# Antibody variants against RlpA from Hymenobacter

The target is the probable endolytic peptidoglycan transglycosylase RlpA from Hymenobacter.

Target sequence: MGACVTGRSPAPYTESGIGTYYADKFEGRPTASGTTYRSRQLTAAHKTLPFGTVVRVTNPRNGRSVEVTITDRGPHVKGRIIDLSKEAARRIGIFGQGMAPVELRVVRAAPSR

Starting antibody Fv, with each chain numbered sequentially: VH: EVQLLQSGAELVRPGALVKLSCKASGFTLNQYIIHWVKQRPEQGLEWFGWIVPIFGLPIYDPKFQGKASITADTSSNTAYLQLSSLTSEDTAVYYCAGNRLGTNELPYWGQGTSVTVSS VL: DVLMTQTPLSLPVSLGDQASISCRSSQSLLTYNGLDFLEWYLQKPGQSPKLLIYKASNRFSGVPDRFSGSGSGTDFTLKISRVEAEDLGVYYCFQNFQNLDTFGGGTKLEIK

Here is the predicted structure of the unmutated complex.
């Protein structure tokens, strides 16, 4: 379905804001991309990045990072830029905090077409 | 009971720097996002940035990067807007507005601070 | 950037008239949850803006029921069923779908 992206992006997309994570009640529900949310997968919701985009999410407080695939839309709450899967939130140390500052960097563009 | 009280009018020279304040009462800044909106004389509203005070995390419209610096001091419950390298284009009323974390709408507005840049 | 275009720029009315103001966005403001992130504000002369409508059609607390918002996606309308003197001023639509928010250019509601 999509064309290959070249081996280079012109400039990396970056963004800073509030990160949160899915509540347990979303386990097993369909995402906006048509996939099923599984809390143990490394996935996330973003307002506008194409589905299939891989972003590195960094917790600036501890320097820990995780790569997640964008599979869903949202959050649509001011200041929140990404909802992480539970496992992604755990890996960067924000699970249990409700919300935290995060930095995003696109590391692989979604397939074209 | 929720109020945003802004600092008084400023008359400044071109090239100067000004720092405007927006003090919250009736709530703590830690639970809010503070936005800044510019309105030039006889013109419309122009949103240009916000801050998440609990994290000290500002976001700017790119047109205002380098011009504006948005900060917050949660211990004094006050948000700040600093404008640098002032020109006549910066003559405007500057509003702060707030939304509670978890919402998007802006029900709380300060009264505005008039900045006049005159040569 | 999301461009917000309001029409008309000026709307002269007589008291008691119905008024209708249009707002068009360059991108859809409709979420996958079926919510439109479009707001309406009124700025009376010499005053700060005041929130009237959020999420396209919800009246904010204390807003009279003569104000109604409608529309979805890219096209939105604010209606005032019977204009009163206190309704005069400039009306702005506002998108908060993305992190970089945008006001429309404004519509001045004024007496003929």

All structures, and all judgments of whether binding rises, falls or holds, are computed rather than measured.

## The loops around target His76 and Lys78

Would heavy Asn104 to Thr, with light Thr31 to Leu, Asn96 to Arg and Leu100 to Lys, be a step backward? Asn104 lies against target Val77 and Lys78, Thr31 meets target His76, Asn96 grazes Lys78, and Leu100 has no stable contact.

Result: Yes, predicted binding worsens sharply, and the starting design remains the baseline. No reliable pose emerges. Added positive charge near target Lys78 may be responsible, but no mutation can be singled out.

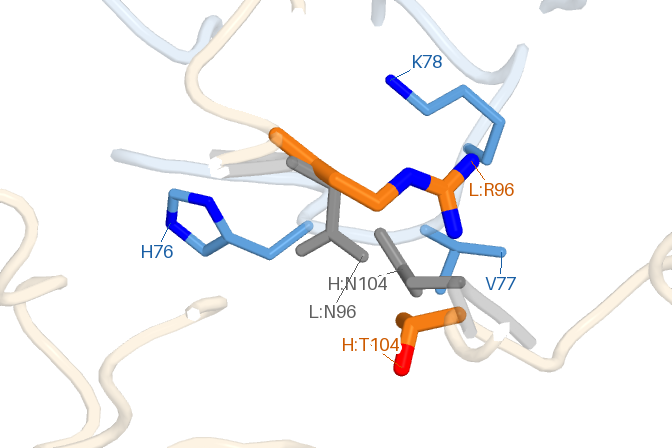
Heavy Asn104 to Thr and light Asn96 to Arg are overlaid on the earlier pose near target His76, Val77 and Lys78, with old side chains gray, new ones orange and the target blue. In every panel, a dashed line is a polar contact in that particular model; some don't hold up in repeat predictions, and the text doesn't count them.

What happens if we go with light Phe37 to Leu? The ring rests on target His76.

Result: Predicted binding improves, and this variant becomes the baseline. Leucine only brushes His76, so the contacts do not explain the gain.

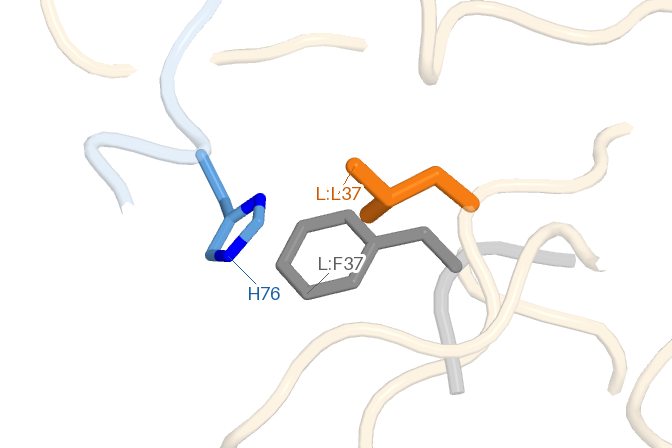
Light Phe37 to Leu is shown beside target His76.

Does combining heavy Ile33 to Arg, Phe55 to Leu and Asn104 to Tyr with light Tyr32 to Val help or hurt? Ile33 touches target Lys78, while Phe55 covers target Ile18, Arg61 and Met99 through Pro101. Asn104 touches target Val77 and hydrogen-bonds to the His76 backbone; Tyr32 meets target Ala32 and Arg73.

Result: It hurts predicted binding badly and is dropped. The complex cannot be modelled with confidence. Arginine beside target Lys78 is one suspect among four simultaneous changes.

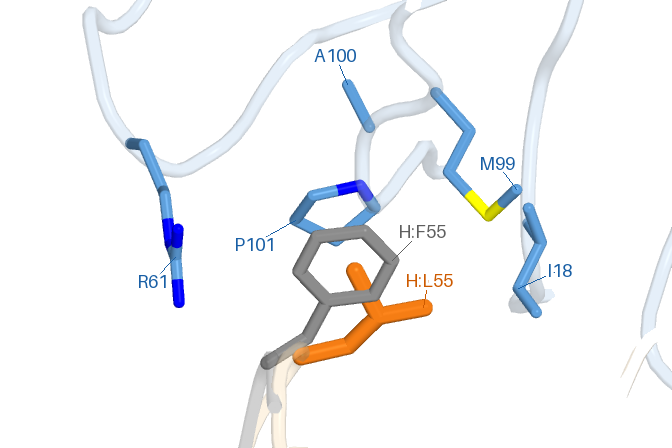
Heavy Phe55 to Leu is overlaid on the earlier pose among target Ile18, Arg61, Met99, Ala100 and Pro101.

## CDR-H2 and the target's strands

Would heavy Leu29 to Ile and Leu57 to Phe, with light Gln98 to Arg and Leu100 to Pro, set the binder back? Leu57 rests on target Gly17, and Gln98 makes a backbone hydrogen bond to target Lys78. Neither Leu29 nor Leu100 holds a contact.

Result: Yes, computed binding worsens, so the baseline stays. Phe57 reaches target Pro60 and Pro101, and Arg98 hydrogen-bonds to target Tyr13 and Thr48, but heavy Ile33 and His35 lose Lys78. The shifted fit may cost more than the new contacts repay.

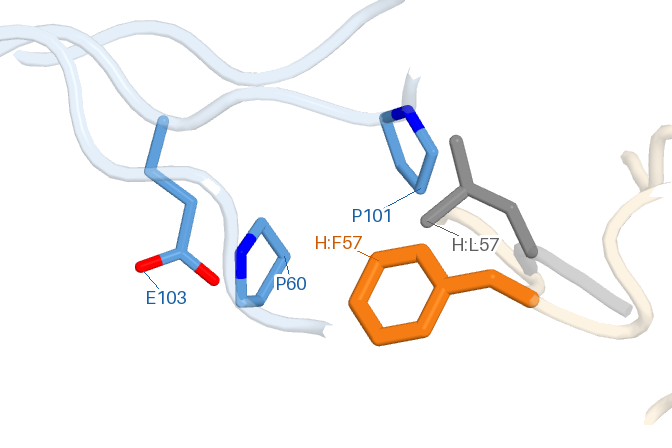
Heavy Leu57 to Phe appears near target Pro60, Pro101 and Glu103, with the old binder overlaid on the new pose.

What happens to binding with heavy Val52 to Glu? The valine sits against target Ile18.

Result: Binding is predicted to get much weaker, and the mutation is discarded. Glutamate keeps the Ile18 contact and adds a salt bridge to target Arg80. Stripping water from a charge beside a hydrophobic residue probably costs more than the bridge returns.

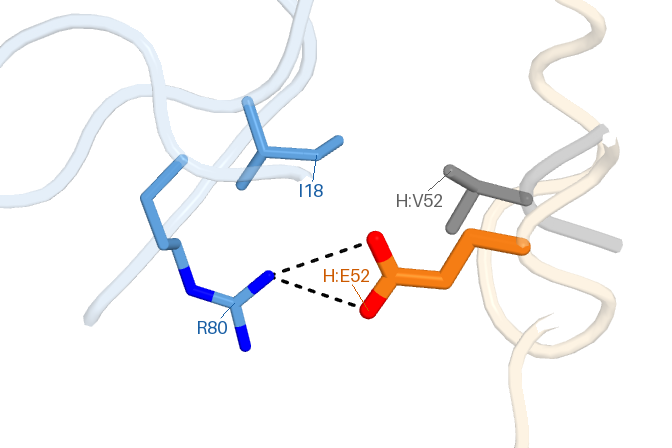
Heavy Val52 to Glu is shown with target Ile18 and Arg80.

Does heavy Leu57 to Val, at the contact with target Gly17, help or hurt?

Result: It hurts in the prediction, so leucine stays. Valine loses Gly17 and only skims target Pro101, suggesting that it is too short to cover this surface.

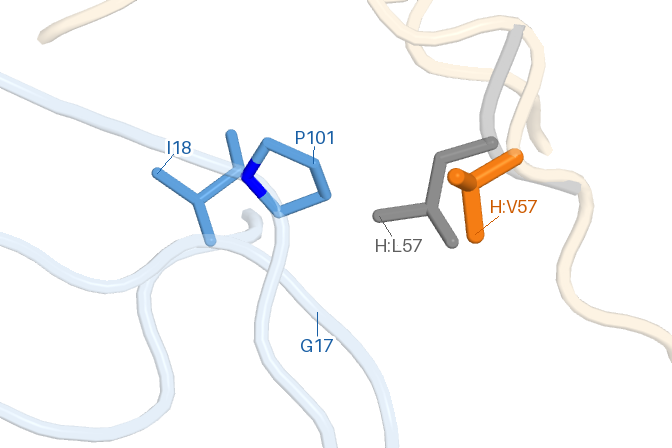
Heavy Leu57 to Val is shown near target Gly17, Ile18 and Pro101.

Would heavy Phe55 to Leu and Pro58 to Ala, with light Asn96 to Ser and Gln98 to Ile, be a step backward? Phe55 covers the patch around target Ile18 and Met99, and Pro58 has no lasting contact. Asn96 grazes target Lys78, to which Gln98 makes its backbone hydrogen bond.

Result: No, it is a predicted step forward, and all four enter the baseline. Leu55 keeps the hydrophobic patch and makes a backbone hydrogen bond to target Arg61, while Ala58 and Ile98 hold no contacts. Target Lys78 trades heavy Ile33, heavy His35 and light Asp101 for a hydrogen bond with light Ser96, a salt bridge with light Glu39 and packing with heavy Asn99. This arrangement may suit the lysine better, though the credit cannot be divided.

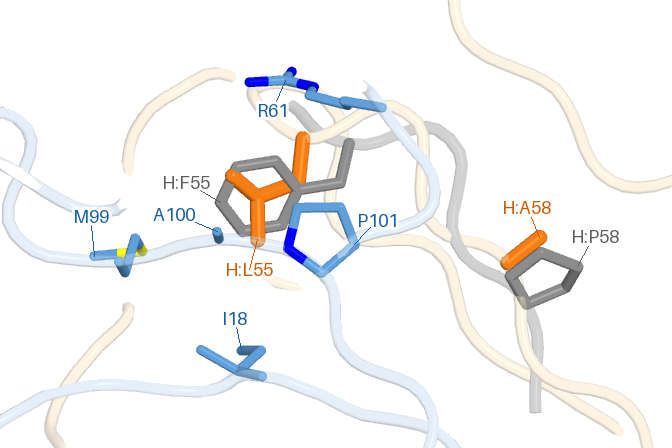
Heavy Phe55 to Leu and Pro58 to Ala are shown with target Ile18, Arg61, Met99, Ala100 and Pro101.

## CDR-H1 and CDR-L1

What happens if we go with heavy Leu29 to Ile alone? This leucine has no persistent contact with the target.

Result: Nothing really; predicted binding is roughly unchanged, and the baseline stands. Isoleucine makes no contact either, as fits a conservative swap away from the interface.

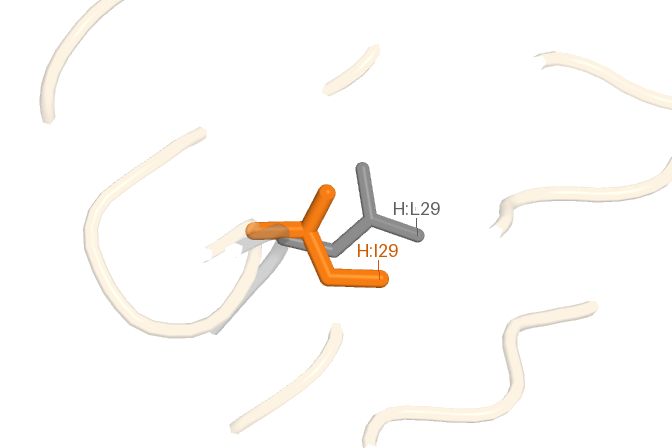
Heavy Leu29 to Ile is shown with no target residue close enough to draw.

Does light Asn33 to Ser help or hurt? In this baseline the asparagine leans on target His76.

Result: It hurts computed binding and is not kept. Serine loses His76, probably for lack of reach. Target Lys78 also leaves light Glu39 and Ser96 for light Asp101 and heavy His35.

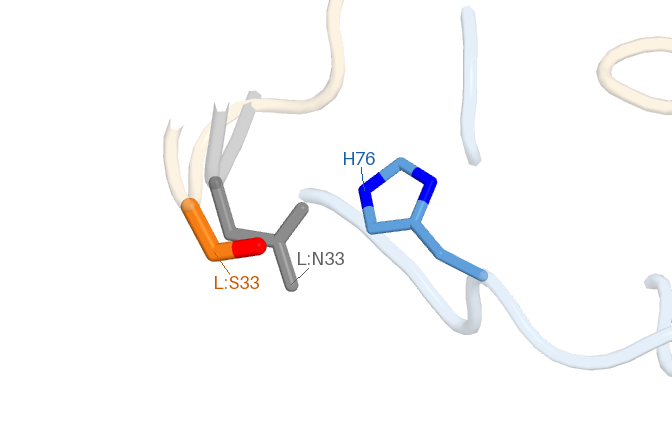
Light Asn33 to Ser is shown beside target His76.

Would heavy Ile33 to Leu, Val52 to Ala and Arg100 to Glu, with light Asn33 to Tyr, lose ground? Ile33 now only grazes target Ile18, Lys78 and Gly79. Val52 meets target Ile18, Arg100 has no steady partner, and Asn33 touches target His76.

Result: No, modelled binding gains, and this variant is the new baseline. Tyr33 keeps His76 and hydrogen-bonds to target Asp72, while Leu33 settles against Lys78. Ala52 just brushes Ile18, which heavy Trp50 now contacts. Glu100 has no steady partner either, but may suit the positively charged site. Any of the four could contribute.

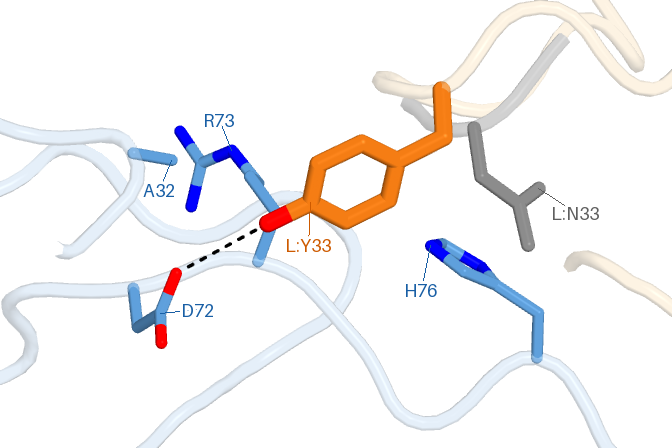
Light Asn33 to Tyr is shown among target Ala32, Asp72, Arg73 and His76.

## In and beside the CDR3 loops

What happens to binding with light Phe94 to Ala? The ring makes only glancing contact with target Lys78.

Result: Predicted binding stays about level, and the baseline is retained. Alanine has no contact, and heavy Asn99 and Asn104 lose interactions with the target's His76–Lys78 loop. Light Asp101 bridging to Lys78 and light Phe97 meeting target Thr48 may compensate.

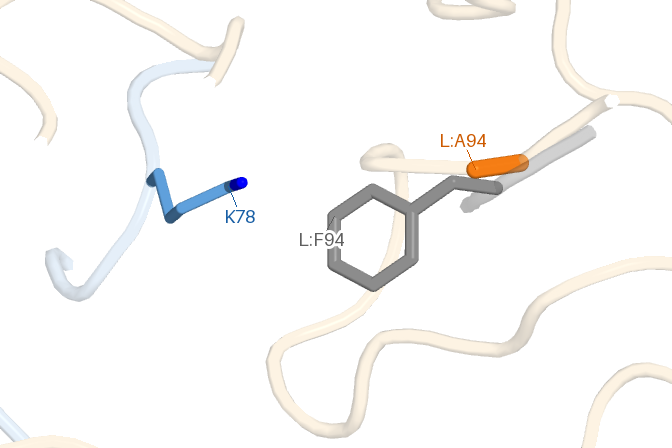
Light Phe94 to Ala is shown near target Lys78.

Does light Leu37 to Trp help or hurt? The leucine now rests on target His76.

Result: Neither, by prediction, so leucine stays. Tryptophan spreads across target Lys47, His76, Val77 and Lys78, while light Tyr32 loses its hydrogen bond to the target Ala32 backbone. With phenylalanine, leucine and tryptophan all tried here, size alone does not appear to decide the outcome.

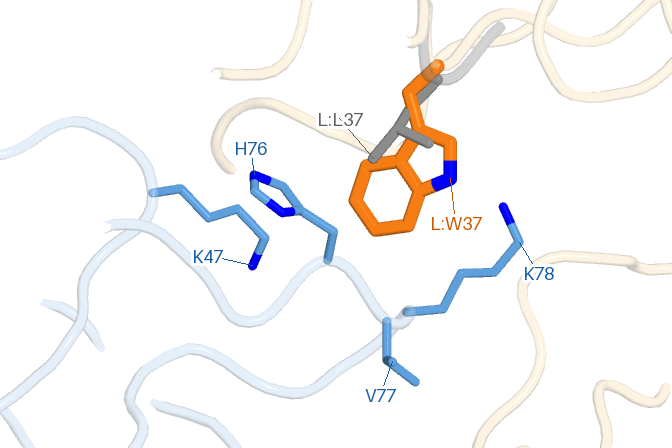
Light Leu37 to Trp is shown with target Lys47, His76, Val77 and Lys78.

Would heavy Leu101 to Trp be a step backward? The leucine lightly touches target Ile18 and Met99.

Result: Yes, a large one in the prediction, and it is dropped. Tryptophan presses against target Ile18, Arg80 and Met99, but Lys78 loses light Ser96 and pairs with light Asp101. The bulky ring may push the interface out of its preferred fit.

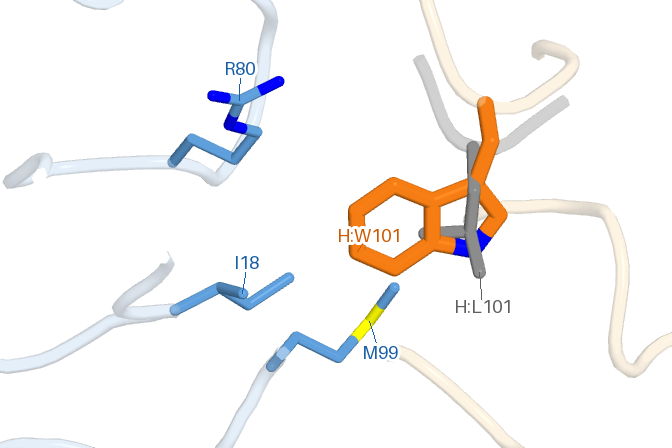
Heavy Leu101 to Trp is shown among target Ile18, Arg80 and Met99.

## Contacts with target Lys78, Pro101 and Arg73

What happens if we go with heavy Leu33 to Ser? The leucine lies against target Lys78.

Result: Computed binding gets much weaker, so leucine is kept. Serine makes no stable contact, and Lys78 loses heavy Asn99 and its hydrogen bond to light Ser96, gaining light Asp101. A hydrophobic side chain here probably braces the lysine's long carbon chain.

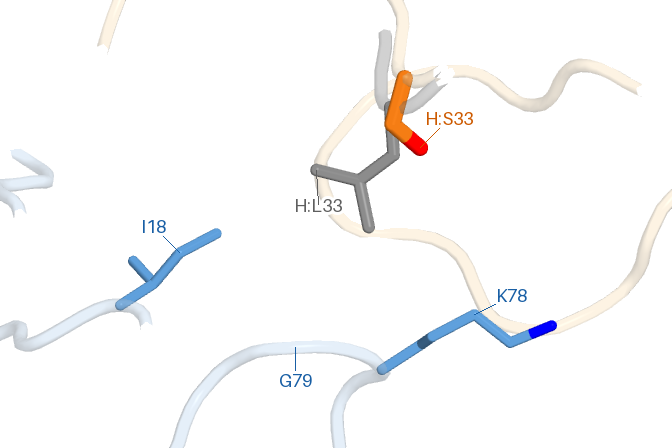
Heavy Leu33 to Ser is shown near target Ile18, Lys78 and Gly79.

Does heavy Leu57 to Asp help or hurt? Leucine now spans target Gly17 and Pro101.

Result: It hurts predicted binding severely and is discarded. No dependable pose is found. Aspartate is short, like the valine tried earlier, and its charge is probably a poor match for this nonpolar surface.

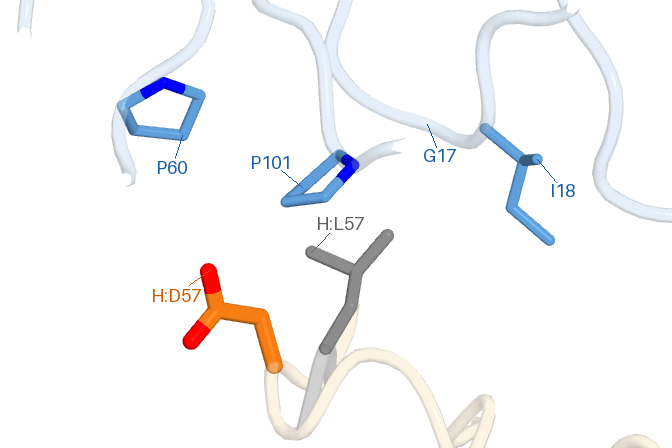
Heavy Leu57 to Asp is overlaid on the earlier pose near target Gly17, Ile18, Pro60 and Pro101.

Would light Tyr32 to Lys set the binder back? Tyrosine lies against target Ala32 and Arg73 and hydrogen-bonds to the Ala32 backbone.

Result: Yes, modelled binding worsens, and tyrosine stays. Lysine forms a salt bridge with target Asp72 and hydrogen-bonds to the Arg73 backbone, but gives up Ala32, while target Lys78 switches from light Ser96 to Asp101. The new polar contacts apparently cannot make up for these losses.

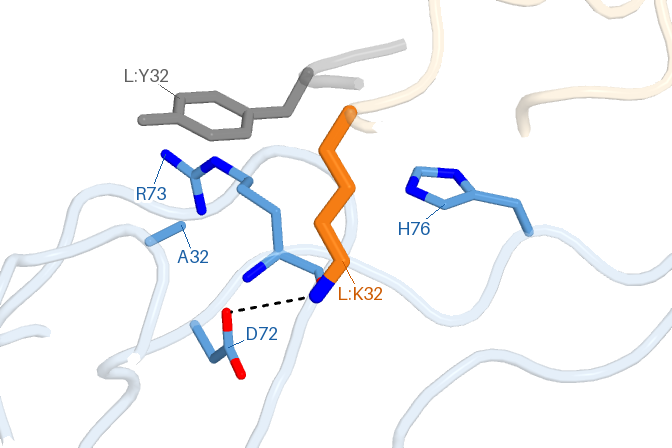
Light Tyr32 to Lys is shown among target Ala32, Asp72, Arg73 and His76.

## The whole interface

The best design is the last baseline, with a confidently modelled interface and far better predicted binding than the start. It carries heavy Ile33 to Leu, Val52 to Ala, Phe55 to Leu, Pro58 to Ala and Arg100 to Glu, plus light Asn33 to Tyr, Phe37 to Leu, Asn96 to Ser and Gln98 to Ile.

Final sequence: VH: EVQLLQSGAELVRPGALVKLSCKASGFTLNQYLIHWVKQRPEQGLEWFGWIAPILGLAIYDPKFQGKASITADTSSNTAYLQLSSLTSEDTAVYYCAGNELGTNELPYWGQGTSVTVSS VL: DVLMTQTPLSLPVSLGDQASISCRSSQSLLTYYGLDLLEWYLQKPGQSPKLLIYKASNRFSGVPDRFSGSGSGTDFTLKISRVEAEDLGVYYCFQSFINLDTFGGGTKLEIK

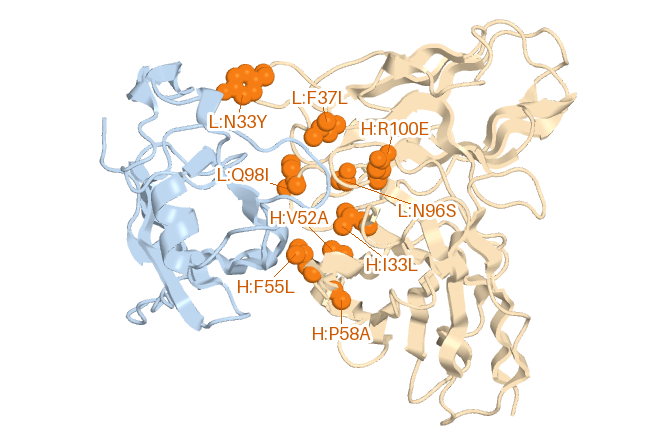
The final complex shows the target in pale blue, the binder in pale orange and side chains that differ from the start as orange spheres.

What does this target want from a binder? The predictions favor enclosing target Lys78, with hydrophobic heavy Leu33 alongside it, heavy Asn99 and Asn104 around it, and light Ser96 and Glu39 as polar partners. Every variant that loses the Ser96 hydrogen bond fares worse, even with a salt bridge from light Asp101.

Around target Ala32, Asp72, Arg73 and His76, they favor tyrosines at light 32 and 33, which both pack and hydrogen-bond, with leucine or tryptophan at light 37. Over the target's strands at Gly17, Ile18 and Met99 through Pro101, they favor nonpolar cover from heavy Trp50, Leu55 and Leu57.

The changes to avoid are acidic residues at heavy 52 or 57, tryptophan at heavy 101, lysine at light 32, and shortened side chains at heavy 33, heavy 57 or light 33. An extra salt bridge or a larger contact area does not by itself improve predicted binding.